Designing a nanobody against a Chitinophaga caeni DUF4258 protein

The target is a DUF4258 domain-containing protein from Chitinophaga caeni. Its site is mostly helical, with adjoining loops, and mixes hydrophobic, polar and charged side chains.

Target sequence: MKIIIMSIVVITCLNSGLYSQSMVQQQRIARKMMDTLGLTREKMKRIYNVNISLQELKYEARRQHTNIDSIQVLFQSIENRRDSLYRIIIADSVLFSTYKRKKVQLVSIE

Starting nanobody: QVQLQESGGGLVQAGGSLRLSCAASAAIISNYDMGWYRQAPGKERAAAAAALLGAGTAAADSVKGRFTISRDNAKNTVYLQMNSLKPEDTAVYYCAAFNTDFVLTAYWGQGTQVTVSS

Modelled complex:
Amino acid sequence: MKIIIMSIVVITCLNSGLYSQSMVQQQRIARKMMDTLGLTREKMKRIYNVNISLQELKYEARRQHTNIDSIQVLFQSIENRRDSLYRIIIADSVLFSTYKRKKVQLVSIE
Amino acid sequence: QVQLQESGGGLVQAGGSLRLSCAASAAIISNYDMGWYRQAPGKERAAAAAALLGAGTAAADSVKGRFTISRDNAKNTVYLQMNSLKPEDTAVYYCAAFNTDFVLTAYWGQGTQVTVSS
Repeated sequence: MKIIIMSIVVITCLNSGLYSQSMVQQQRIARKMMDTLGLTREKMKRIYNVNISLQELKYEARRQHTNIDSIQVLFQSIENRRDSLYRIIIADSVLFSTYKRKKVQLVSIE
Repeated sequence: QVQLQESGGGLVQAGGSLRLSCAASAAIISNYDMGWYRQAPGKERAAAAAALLGAGTAAADSVKGRFTISRDNAKNTVYLQMNSLKPEDTAVYYCAAFNTDFVLTAYWGQGTQVTVSS
């Protein structure tokens, strides 16, 4: 029973190529933050775990909503939570301010 | 640097139609949610329509049934087909690309003016 349930979940997740590309992107973002902000590898790993958790919330929001305003409110709430969690992980007000100023560059795929 | 290039704006009579185009890199078109926003004089910029990854679209209530967004991955372009235009649709229209995981990291085009005369 557990194996069948796990297989169903894995199959559902694997049907989303966007999900796999996003996980690679999340690892790249966490590494860029570590390199740019001078973070420890432990802080980089915690940032990655936050990225993955919030990514899943955004994925569900897309699946459940067709109203653009509702999706944007949910996404903004998720981003506010990201900044709160990042502030705790970074634990340095100057570095957190640097992250906020450079956020667009840090998350760019190009 | 991410670049979005809008085209297709102009002057059109009420009841008319216009198609806006937004060109971007293949990486952006393939990996980002894409949308059109508009800003009328003295108003806040507001979402009009979005093409979400996973083949879904979303629209604002004020344009449902009149505006259709589409994504053409082969041409690296997103289109906004605007039908039954009204003077209230007069605005600068912006193409936007949203990192699917970071909504505050949207990339914006320069905007294209749409003017609907009565």

Numbering runs sequentially along each chain, not by an antibody scheme. At the start, the binder's CDR3 rests F102 against target I29, N51, R82 and V107, while binder D33 forms a salt bridge with target R62. Every structure and outcome here is a computed prediction, not a lab result. Each variant makes its changes to the running best, initially the starting nanobody.

1. How would you rate T100L with F102G: helps, hurts or neutral? Result: Neutral, by prediction. Beforehand, the binder's T100 backbone hydrogen-bonds to target R62, and F102 supplies a ring that glycine lacks. The variant cannot be placed reliably, so contacts do not explain the tie. Neither change is kept.

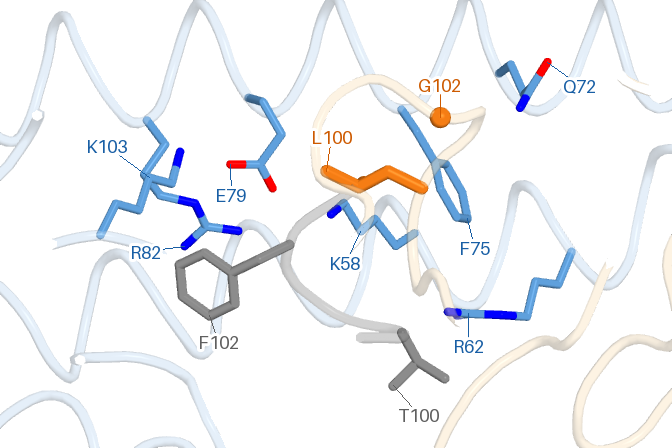
T100L and F102G laid onto the earlier design's pose near target R62, F75 and R82, with old side chains gray, new ones orange and target residues blue. These views use one predicted model apiece and draw its polar contacts as dashes; only those that persist from model to model count as bonds in the text.

2. Is L104H worth pursuing for binding? Result: No, predicted binding is about unchanged. Leucine lies against target Q76 and E79, whereas histidine meets target V104 in a shifted pose. Contacts gained and lost elsewhere may cancel out, and leucine stays.

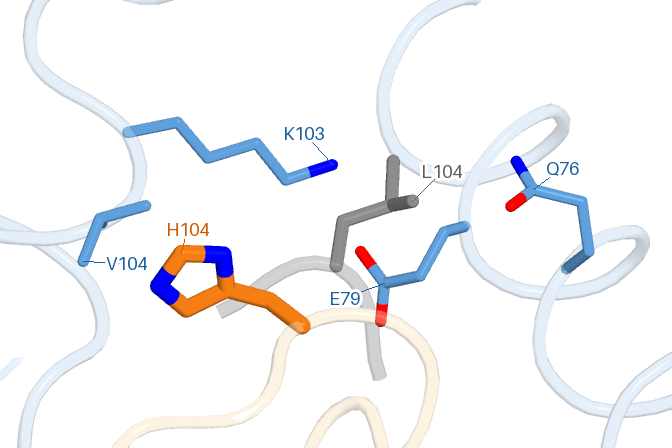
L104H with target Q76, E79 and V104.

3. Could T57L with D101N cost the binder some grip? Result: Yes, the modelled grip loosens. Binder T57 only grazes target T66, but D101 hydrogen-bonds to target S22, Q26 and R82. With no dependable pose for the variant, neither change can be singled out, and both are dropped.

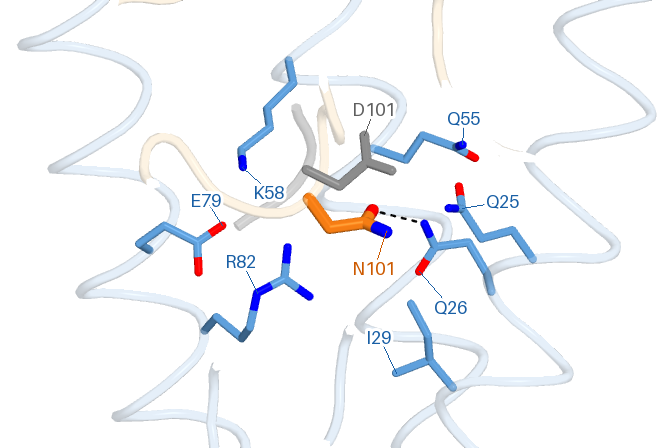
D101N with target Q26, Q55 and R82.

4. What is your best estimate: does S30N with Y32D strengthen, weaken or preserve binding? Result: Weakens, by this prediction. Binder S30 has no steady contact, while Y32 leans on target I109. Losing that aromatic contact may matter, but the new pose is uncertain. The starting design remains the running best.

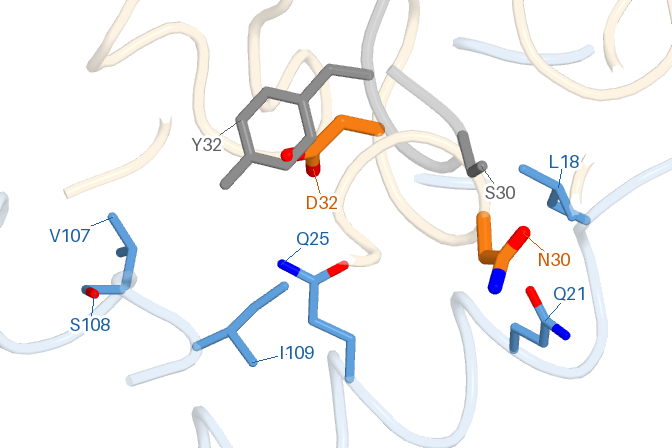
S30N and Y32D with target Q25, S108 and I109.

5. Is binding preserved, improved or reduced following F102Y with L104E? Result: Reduced, as computed. Two hydrophobic side chains that touch the target become more polar, which could make them costlier to bury. No trustworthy pose is available to check this, and the pair is discarded.

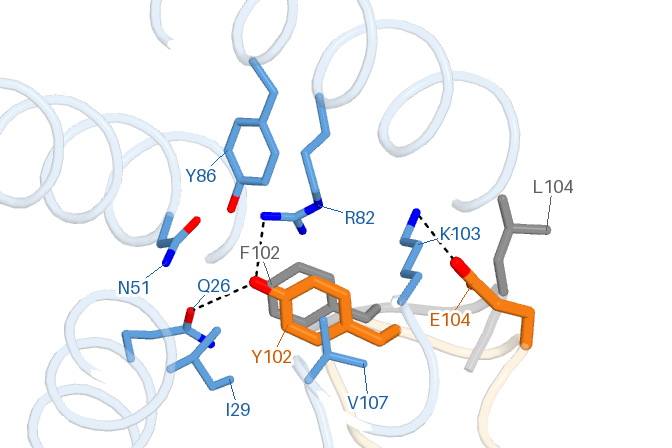
F102Y and L104E with target I29, R82 and V107.

6. Would A58L with T100L tighten or loosen the grip? Result: Tighten it, by a large predicted margin. Binder L58 keeps alanine's contacts with target T66 and I68 and also reaches I71. Binder L100 trades a backbone hydrogen bond to target R62 for packing against I71 and F75. The pose shifts, and the binder's D101 replaces its D33 as the salt-bridge partner of target R62. The leucines plausibly bury a shared hydrophobic patch, though neither can take sole credit. This variant becomes the running best.

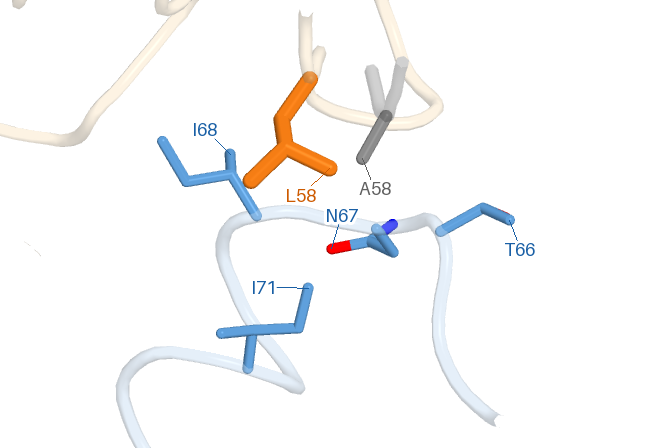
A58L with target T66, I68 and I71.

7. Does Y32R help, hurt or make no difference? Result: It hurts predicted binding. Tyrosine only brushes target S108, and arginine gains a salt bridge with target E110. However, the pose moves, taking binder L100 off target I71 and F75 and breaking the backbone hydrogen bond between binder A59 and target I68. Those losses may outweigh the gains, and tyrosine stays.

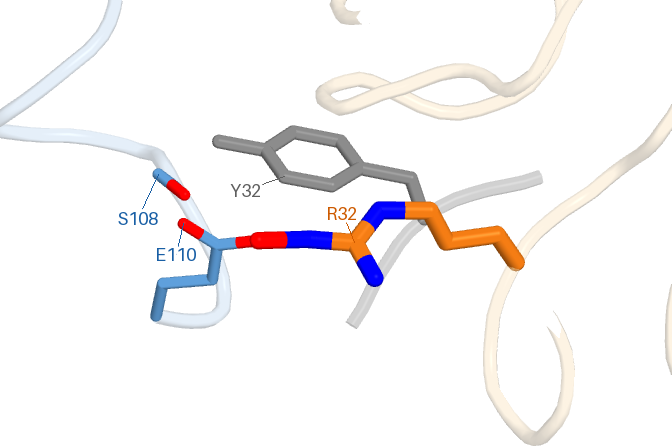
Y32R with target S108 and E110.

8. Is G54Y with L104I worth pursuing? Result: Not for binding, which is predicted to stay about level. Tyrosine adds a contact with target I109, and isoleucine touches target K103 and V104 as leucine does. Binder D101 loses its salt bridge to target R62, perhaps offsetting the added packing. Neither change carries forward.

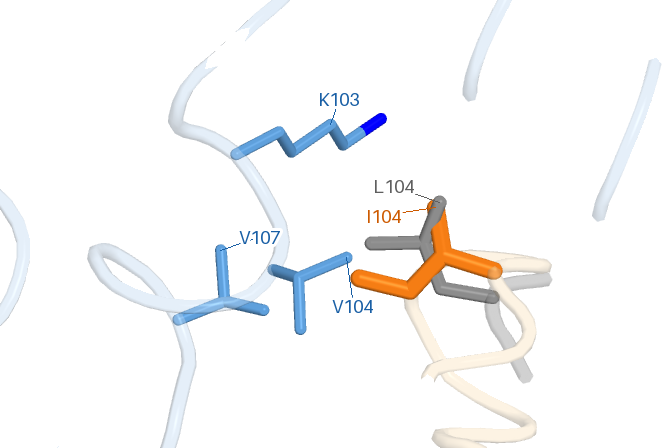
L104I with target K103, V104 and V107.

9. Could A50M with L104F cost some grip? Result: No, the modelled grip stays much as before. Alanine scarcely reaches target I68, while methionine lies against I68 and Q72. Phenylalanine keeps target V104 and exchanges K103 for V107. Hydrogen bonds from binder Y37 and A59 disappear, possibly cancelling the gains, and the running best stands.

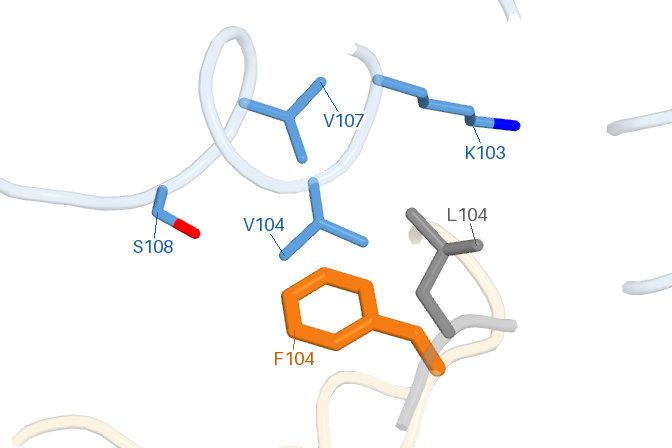
L104F with target K103, V104 and V107.

10. Would you estimate that L52D with A59I strengthens, weakens or preserves binding? Result: Preserves it, by this prediction. Aspartate turns a glancing contact with target R62 into a salt bridge, without evident benefit to the pair. Isoleucine retains alanine's bond to target I68, which uses only backbone atoms. Both changes are left behind.

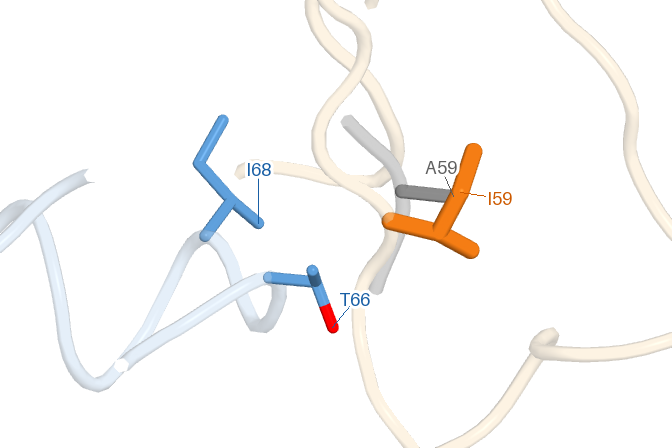
A59I with target T66 and I68.

11. Is binding preserved, improved or reduced following A106L? Result: Reduced, in the prediction. Alanine hardly meets target V104, and leucine settles against it. The contacts do not explain the decline, and alanine stays.

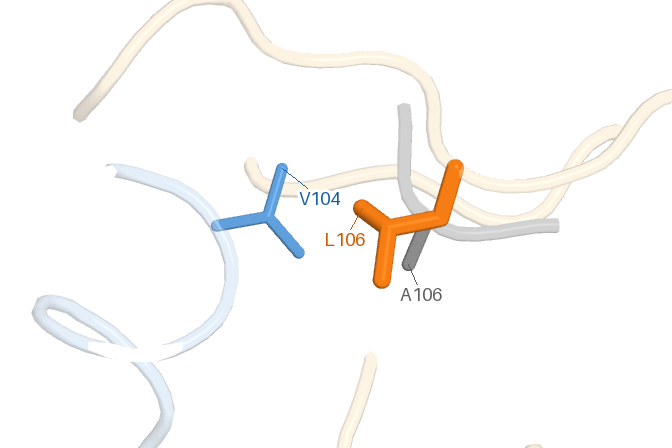
A106L with target V104.

12. Would F102M tighten or loosen the grip? Result: Loosen it, and the predicted loss is large. Phenylalanine spans target I29, R82, K103 and V107, but methionine retains only R82 and V107. A broad, rigid ring probably fills this space better than a slender, flexible chain, even though both are hydrophobic. F102 stays.

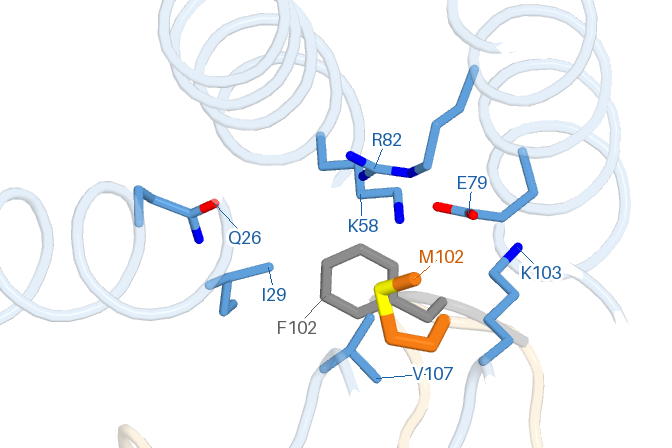
F102M with target I29, R82, K103 and V107.

13. How would you rate A59W: helps, hurts or neutral? Result: Neutral, as computed. The backbone bond to target I68 survives, although binder L58 loses touch with target I71. As with isoleucine here, a backbone contact seems to tolerate a bigger side chain. The running best keeps alanine.

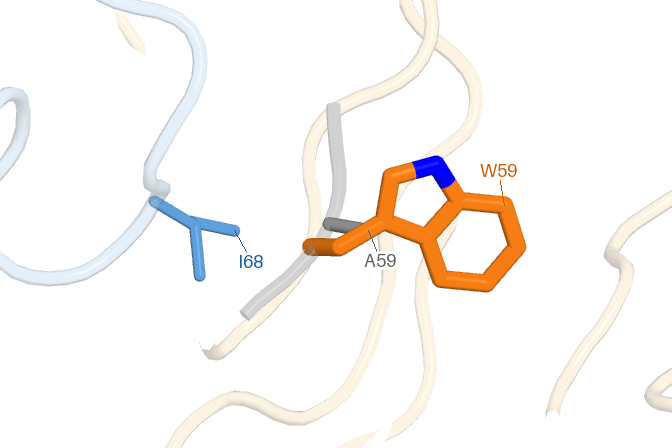
A59W with target I68.

14. Is G54D worth pursuing for binding? Result: Yes, it is predicted to bind better. Glycine has no steady contact, whereas aspartate forms a salt bridge with target R62 as binder D101 gives up its own. CDR2 may offer a better position from which to meet that positive charge. G54D joins the running best.

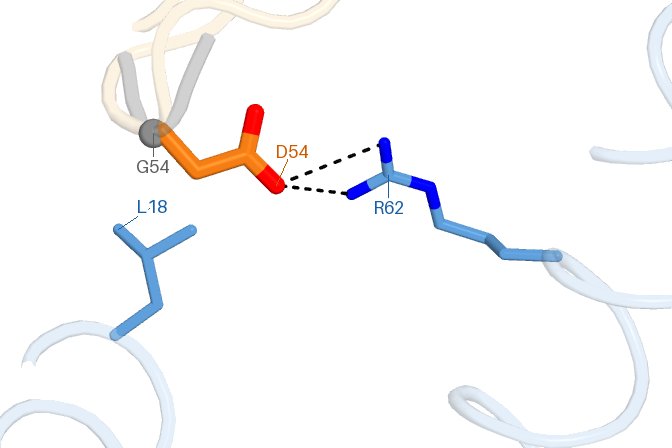
G54D with target L18 and R62.

15. Could A55G with D101N cost the binder some grip? Result: No, the modelled grip tightens. Binder position 55 has no steady contact before or after. Binder N101 keeps the backbone hydrogen bond to target K58 and adds a hydrogen bond to target Q55. With its salt bridge already gone, this position may suit a neutral amide. D101N also appears in the poorer variant 3, but with another partner change and an earlier pose, so its own effect is unresolved. Both changes are kept.

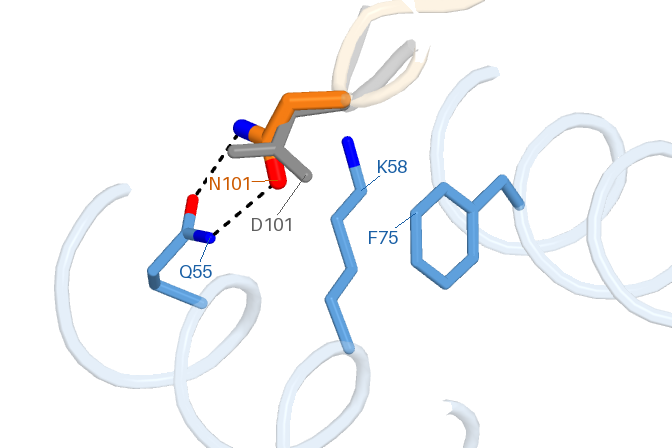
D101N with target Q55, K58 and F75.

16. What is your estimate: does F102R with L104Y strengthen, weaken or preserve binding? Result: Weakens, by this prediction. Arginine hydrogen-bonds to target Q26, but loses most of the ring's packing and brings positive charge close to target K58 and R82. Tyrosine keeps target V104 but loses K103. Repulsion and lost packing are plausible causes, though the changes are not separated. Neither is kept.

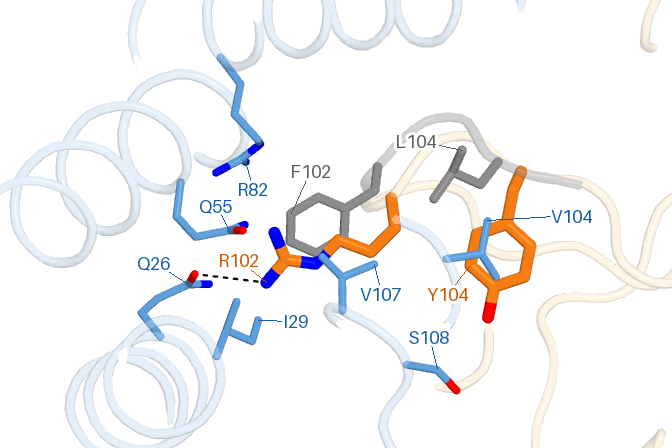
F102R and L104Y with target Q26, R82, V104 and V107.

The overall best is variant 15, carrying G54D, A55G, A58L, T100L and D101N. It is predicted to bind far better than the start, with a confidently modelled interface.

Final nanobody: QVQLQESGGGLVQAGGSLRLSCAASAAIISNYDMGWYRQAPGKERAAAAAALLDGGTLAADSVKGRFTISRDNAKNTVYLQMNSLKPEDTAVYYCAAFNLNFVLTAYWGQGTQVTVSS

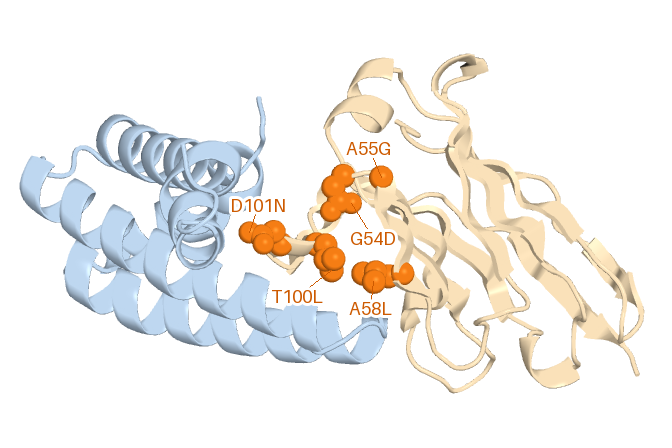
The whole final complex, with the target pale blue, the binder pale orange and side chains that differ from the start as orange spheres.

The predictions favor hydrophobic cover over target I68, I71 and F75, supplied by leucines at binder positions 58 and 100 alongside binder A47 and V103. In this pose they also favor phenylalanine at binder position 102, against target I29, R82, K103 and V107. Binder L104 lies on target K103 and V104, and variants with isoleucine or phenylalanine there fare about as well.

Around this packing, binder Y37, D61 and K64 hydrogen-bond to target Q72, N67 and T66 respectively, and binder position 59 pairs its backbone with that of target I68. Aspartate is favored at binder position 54, although its salt bridge to target R62 is not among the final design's contacts, and binder G55 and N101 are favored as a pair. The predictions argue against binder M102, R32 and L106, and more tentatively against positive charge near target K58 and R82. They suggest judging each new contact by what the rest of the interface gives up for it.